Shaping a minibinder for a Bacillus MinD family ATPase domain protein

The binder covers a stretch of beta strand and the neighboring helices on its target, a MinD family ATPase domain protein from Bacillus. This surface offers backbone groups for strand pairing among aromatic, polar and charged side chains.

The target sequence, which may be one domain of the protein: MGGFQLEDDIVGYFKQVERYDYIIIDLDKKFFYMEVVQLKTNITSLKISLNLDKDETIIAGNVKQYDPSRLESLIQSFKHTAQTCLEHNLRSPEELFTFWKGN

The starting minibinder, 63 residues long: QYFYFDPNDIAPDGEKYLKNVTVVDLGDGEYRLRSKSEEDIIQAARVLLRENPNPSWLLEIKR

The two are predicted to dock like this:
Amino acid sequence: MGGFQLEDDIVGYFKQVERYDYIIIDLDKKFFYMEVVQLKTNITSLKISLNLDKDETIIAGNVKQYDPSRLESLIQSFKHTAQTCLEHNLRSPEELFTFWKGN
Amino acid sequence: QYFYFDPNDIAPDGEKYLKNVTVVDLGDGEYRLRSKSEEDIIQAARVLLRENPNPSWLLEIKR
């Protein structure tokens, strides 16, 4: 495609900035725990647990680092991931990653 | 301008957006995306997320 390198093109840089470490996936208790790690520093910035039976979310860590809207988006993303684990019987991070790549 | 992406943002049928976007793997988990269309860049990032869906990813658009 001959036009992609023209001076009028828009440029985006797309990079991984955080890693989610899924520490607990407990389908029986509907309890999930993950840590958010900043890749630049290797510092854990958030610790988040979900109890989907109690509709309870607990957040610890450097919460002030996050805009409230980003934090809410991250929480909703984790809830959706937890629901995916329940729906597809995914009991480990390894199963979850395999599911994401195949689907 | 910045966009955050996570596994919920994976594009299920976005391969057509890659046709209109030049993608360069810069290494160390970073890509440069080039196109005439900002929307196609955003959608291409959603397609690329499938390669490594676990981290949050940041897309920075430069004008």

Every structure and every effect on binding described here is predicted by computation, not measured. Each step makes one mutation in the reference, the best binder so far, and only a mutation that scores above it is carried forward.

What does Leu59→Glu do in the binder's fourth strand? It scores below the reference. Leucine rests against target Gly12 and Phe14, whereas glutamate keeps only the Phe14 contact, and binder Phe5 loses hold of that ring. A charged group is probably costly in so nonpolar a spot.

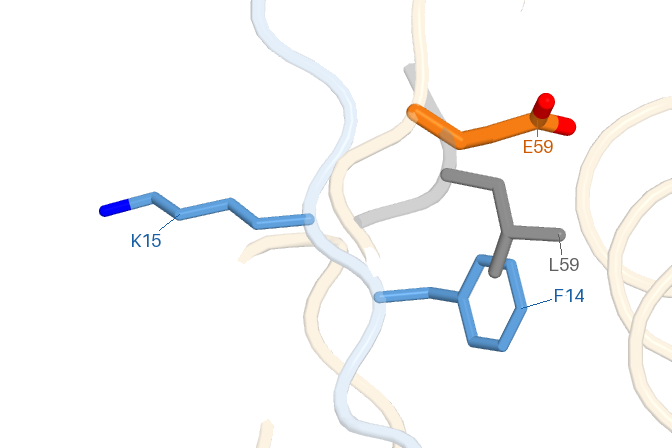
Leu59→Glu near target Phe14 and Lys15, with the old binder laid onto the new pose, the old side chain gray, the new one orange and target residues blue. Throughout, dashed lines are the polar contacts of just the one model drawn; the text counts only contacts that most of the models share.

Does Lys62→Arg, farther along that strand, make a difference? It scores level with the reference. Both residues pair their backbone with target Val11 and lie against target Tyr13, so one long, positive side chain seems as good as the other.

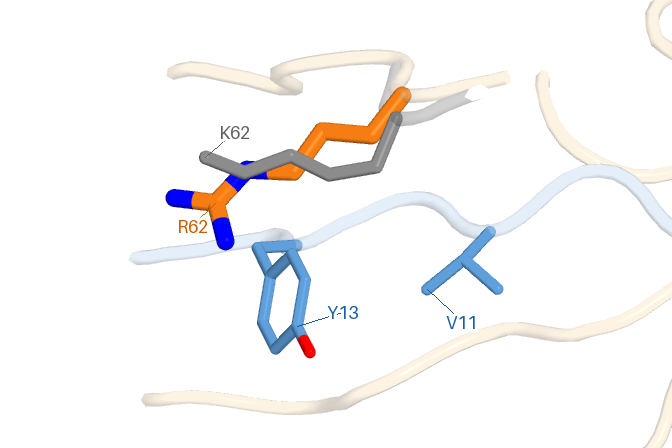
Lys62→Arg beside target Val11 and Tyr13.

How does the loop mutation Pro53→Ile fare? It scores about the same as the reference. Isoleucine keeps proline's contacts with target Trp100 and Lys101 and adds Phe97, but binder Asn54 loses its hydrogen bond to the backbone of target Tyr20. The gain and loss may cancel.

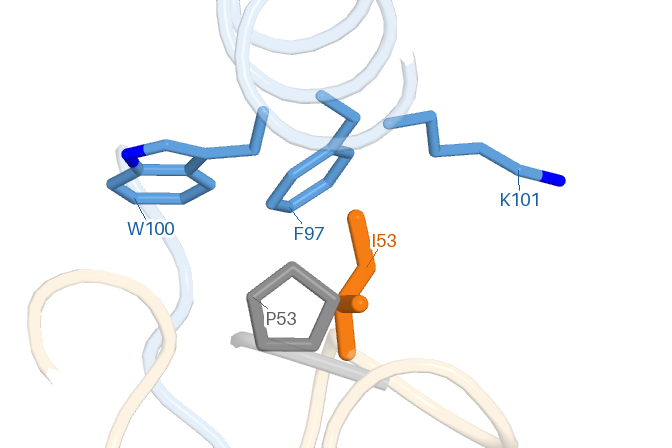
Pro53→Ile with target Phe97, Trp100 and Lys101.

What about Asp6→His, in the loop after the first strand? The score is essentially unchanged. Aspartate touches target Tyr20 and hydrogen bonds to Ser77; histidine bonds to target Tyr20 and Ser73 and nestles against Ser73, Leu74 and Ser77. Binder Asn8 meanwhile loses its bond to target His80, perhaps offsetting the broader contact.

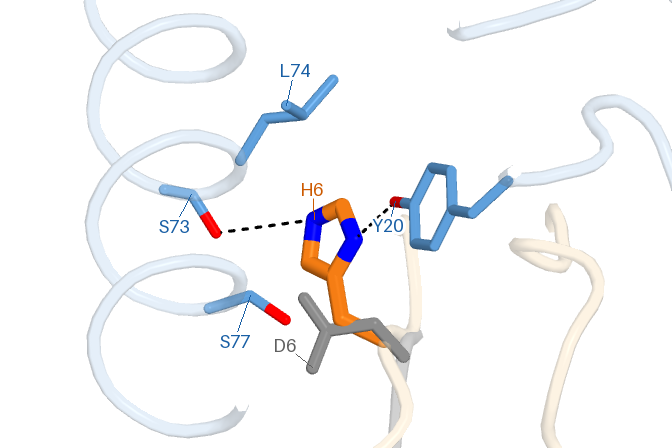
Asp6→His among target Tyr20, Ser73, Leu74 and Ser77.

What follows from placing a ring in another loop with Lys36→Tyr? This step scores on a par with the reference. Lysine only grazes target Asp9 and Ile10, while tyrosine lies against target Asp8 and Asp9. These acidic neighbors probably offer a ring little nonpolar surface to bury.

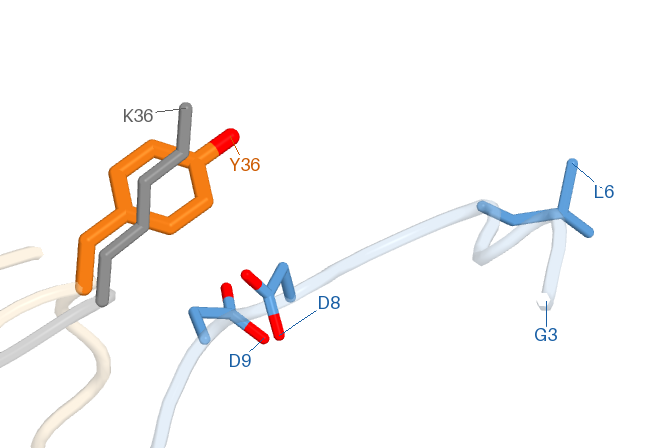
Lys36→Tyr near target Gly3, Leu6, Asp8 and Asp9.

How does the fourth strand respond to a positive charge, Leu59→Arg? The mutant scores below the reference. Leucine's packing against target Gly12 and Phe14 gives way to glancing contact with Tyr13 and Phe14, and binder Phe5 and Tyr31 both lose contact with target Phe14. With either charge disfavored, the site appears to want a nonpolar residue.

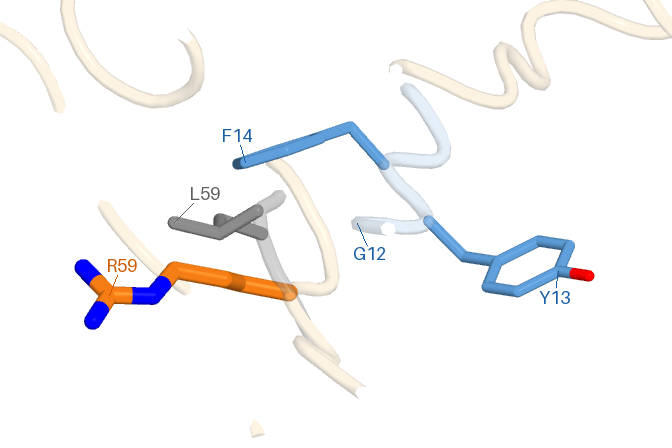
Leu59→Arg beside target Gly12, Tyr13 and Phe14.

What, then, of the nonpolar exchange Leu59→Ile? It too scores below the reference. Isoleucine still meets target Phe14 but misses Gly12, and binder Phe5 again loses the Phe14 contact. Shape seems to matter as well as polarity: isoleucine branches nearer the backbone and may not fill the same space.

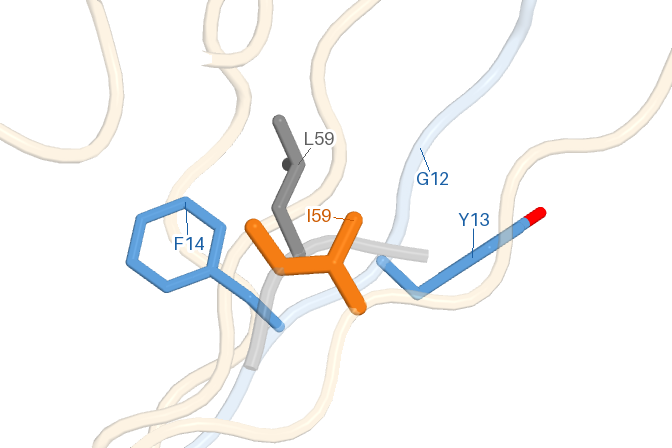
Leu59→Ile with target Gly12, Tyr13 and Phe14.

Does trimming a second-strand side chain with Leu26→Ala matter? The design scores much as the reference does. Leucine leans on target Tyr13, and alanine has no lasting contact with the target. That packing looks dispensable, possibly because binder Arg32 and Lys62 also cover the ring.

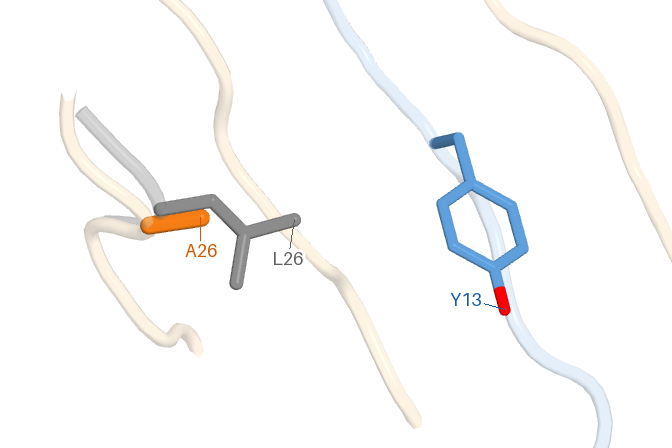
Leu26→Ala near target Tyr13.

What happens with Asn8→Glu, in the loop after the first strand? It scores above the reference and is carried forward. Asparagine hydrogen bonds to target Ser77 and His80 and touches the latter; glutamate keeps the Ser77 bond and lies against both. Nearby, binder Asp6 trades its hydrogen bond to target Ser77 for one to Tyr20 and a salt bridge with Arg70. The longer side chain may let the whole loop settle more favorably.

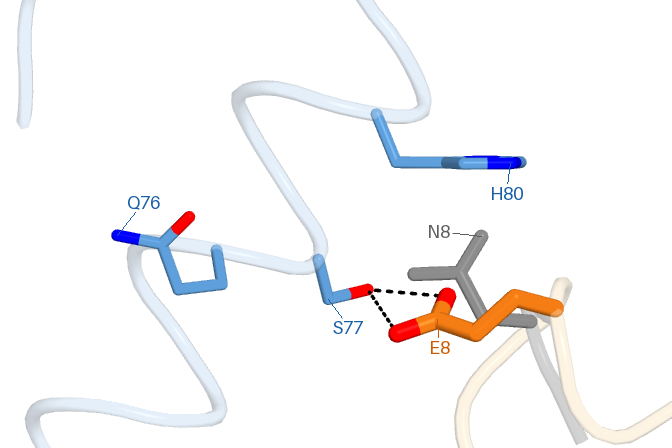
Asn8→Glu beside target Gln76, Ser77 and His80.

How does an acid fare in the first strand, as Tyr4→Asp? It scores below the new reference. Tyrosine lies against target Arg70, whereas aspartate forms a salt bridge with it and a hydrogen bond to target Tyr20. Binder Asp6 loses those very interactions, so the mutation apparently sacrifices ring packing merely to take over a neighbor's partners.

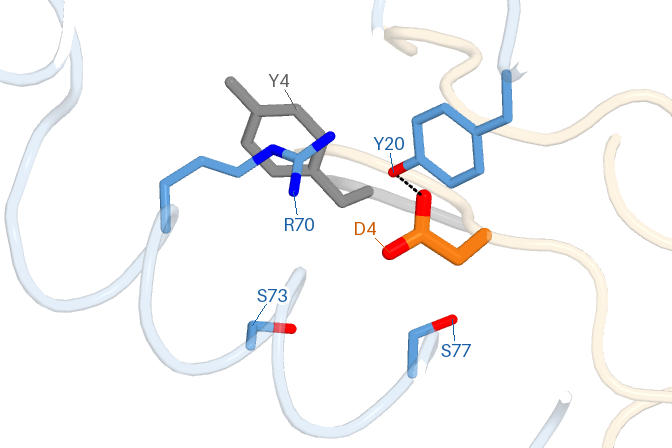
Tyr4→Asp with target Tyr20, Arg70, Ser73 and Ser77, the old binder laid onto the new pose.

What is the effect of Trp57→Gln in the fourth strand? The result scores below the reference. Tryptophan spreads across target Phe14, Lys15 and Gln16, while glutamine hardly reaches Gln16. A flexible polar chain probably cannot replace the surface buried by the broad indole ring.

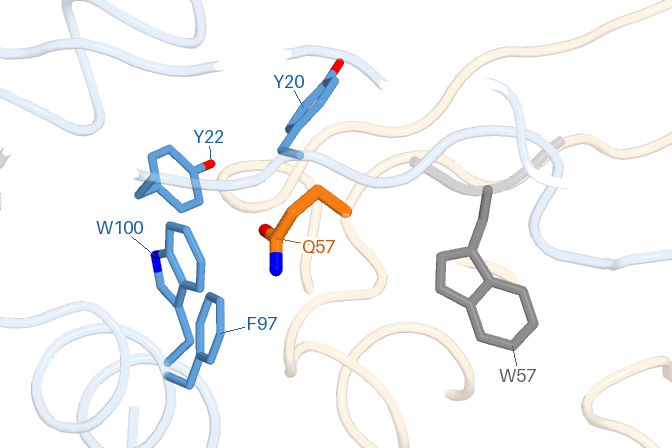
Trp57→Gln with target Tyr20, Tyr22, Phe97 and Trp100, the old binder laid onto the new pose.

How does Leu59→Glu behave now that the binder carries Glu8? It scores far below the reference. Glutamate again keeps target Phe14 and loses Gly12, and binder Phe5 again leaves Phe14. Binder Asp6 also loses its new links to target Tyr20 and Arg70, which may explain the larger penalty.

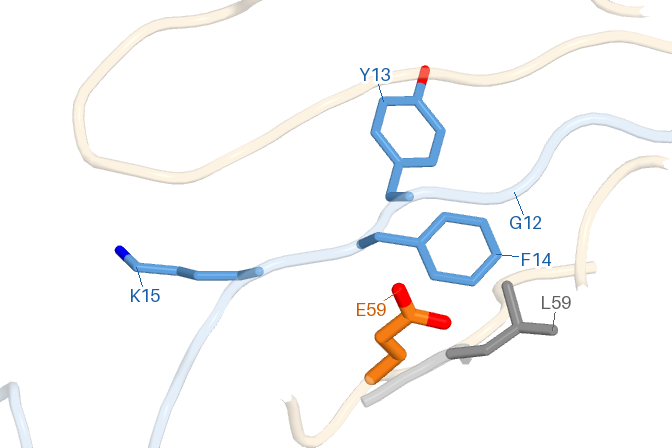
Leu59→Glu beside target Gly12, Tyr13, Phe14 and Lys15.

What does removing a hydroxyl with Tyr4→Phe do? This design scores above the reference and replaces it. Both rings rest on target Arg70, so the contacts do not explain the gain. Together with the aspartate result, it suggests that this first-strand position prefers a nonpolar ring.

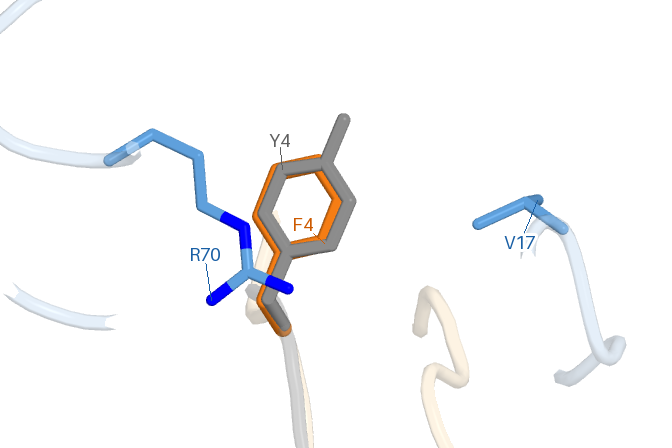
Tyr4→Phe near target Val17 and Arg70.

Does shortening the loop's acid with Glu8→Asp change anything? It scores below the reference. Aspartate touches and hydrogen bonds to target His80, but gives up glutamate's bond and packing with target Ser77. Since the charge is the same, reach is the likely difference.

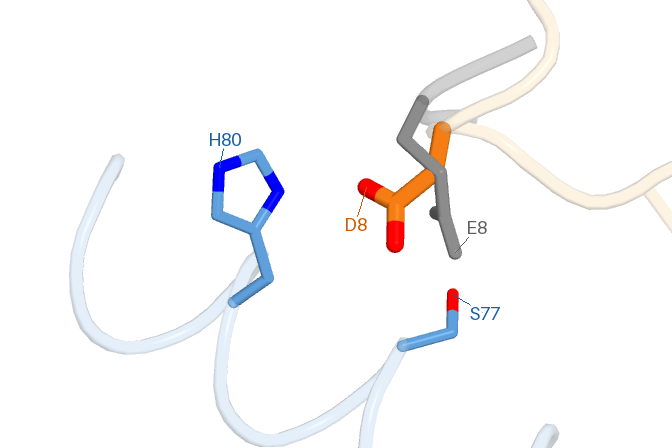
Glu8→Asp beside target Ser77 and His80.

What comes of Asn54→Ser, just before the fourth strand? This step scores far below the reference. Serine still touches target Phe97 but loses the hydrogen bonds to target Gln16 and the Tyr20 backbone. Binder Pro55 also parts from Tyr20, suggesting that asparagine anchors this whole segment.

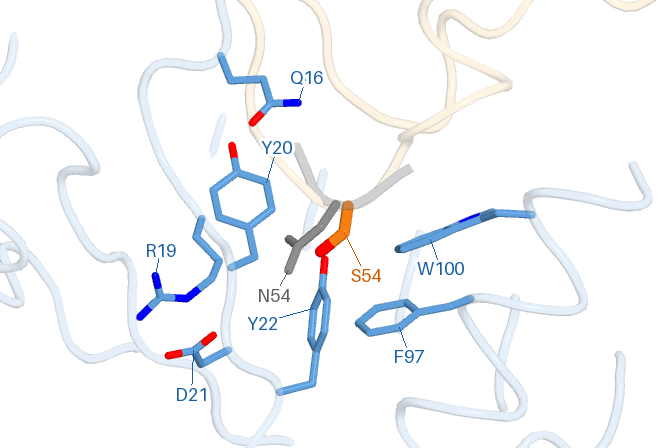
Asn54→Ser among target residues including Gln16, Tyr20 and Phe97.

How does the fourth strand take Leu58→Glu? The mutant scores far below the reference. Both residues pair with the backbone of target Lys15 and touch Val17, so local contacts alone do not explain it. A carboxylate may be poorly solvated beside valine, and elsewhere binder Ile10 and Arg50 lose their contacts with target Trp100.

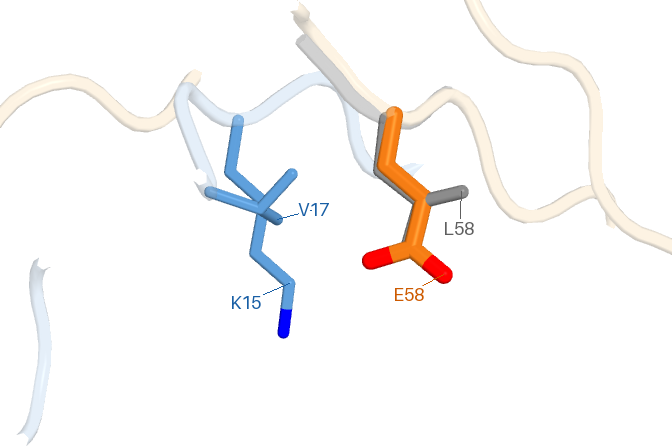
Leu58→Glu with target Lys15 and Val17.

What does Pro55→Arg do at the start of that strand? It scores above the reference and is kept. Proline touches target Tyr20 and shares a backbone hydrogen bond with it; arginine instead bonds to target Gln16 and lies against Arg19 and Leu39. Binder Gly29 also gains a backbone bond with target Gln16. Arginine's length and hydrogen bond donors probably engage surface that proline cannot.

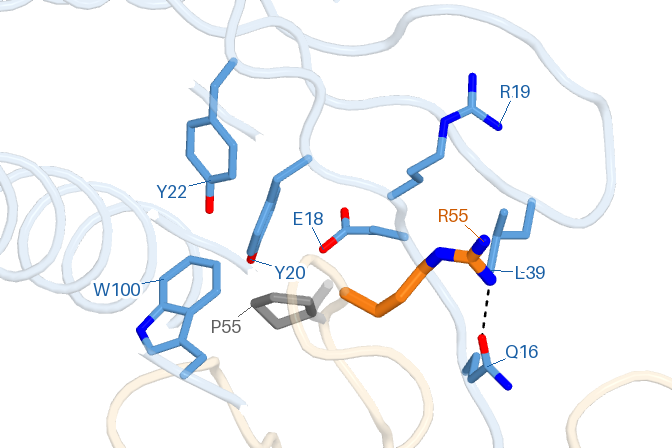
Pro55→Arg among target residues including Gln16, Arg19, Tyr20 and Leu39.

The best design overall combines Tyr4→Phe, Asn8→Glu and Pro55→Arg. It scores far above the start, and its interface is predicted with confidence.

Its sequence: QYFFFDPEDIAPDGEKYLKNVTVVDLGDGEYRLRSKSEEDIIQAARVLLRENPNRSWLLEIKR

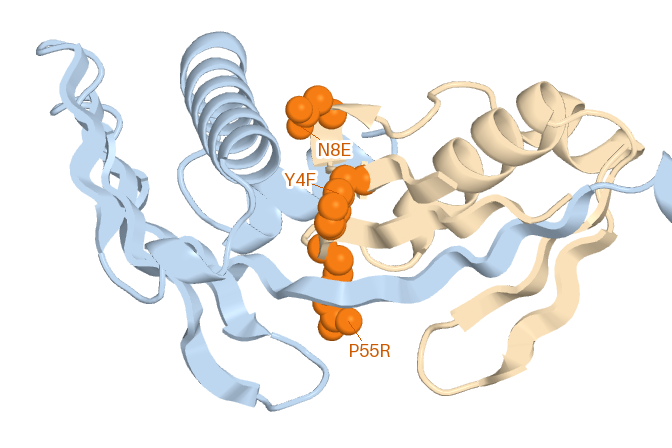
The final complex, with the target pale blue, the binder pale orange and the side chains changed by Tyr4→Phe, Asn8→Glu and Pro55→Arg as orange spheres.

For this target, the predictions favor a binder whose third and fourth strands pair with the target backbone from Ile10 to Glu18 and which surrounds target Phe14 with nonpolar side chains. They favor a broad ring at binder position 57, leucine at 58 against target Val17, and leucine specifically at 59 over target Gly12 and Phe14. Just before these, binder Asn54 holds the backbone of target Tyr20, and a long arginine at 55 reaches target Gln16, Arg19 and Leu39. Along the target's helices, the preferred arrangement has binder Phe4 and Asp6 sharing target Arg70, with binder Glu8 spanning target Ser77 and His80.

The mutations tried at binder positions 6, 26, 36, 53 and 62 make little predicted difference, even where they add contacts. The predictions argue against an acid at 4 or 58, either charge or isoleucine at 59, glutamine in place of the ring at 57, and shorter side chains at 8 or 54.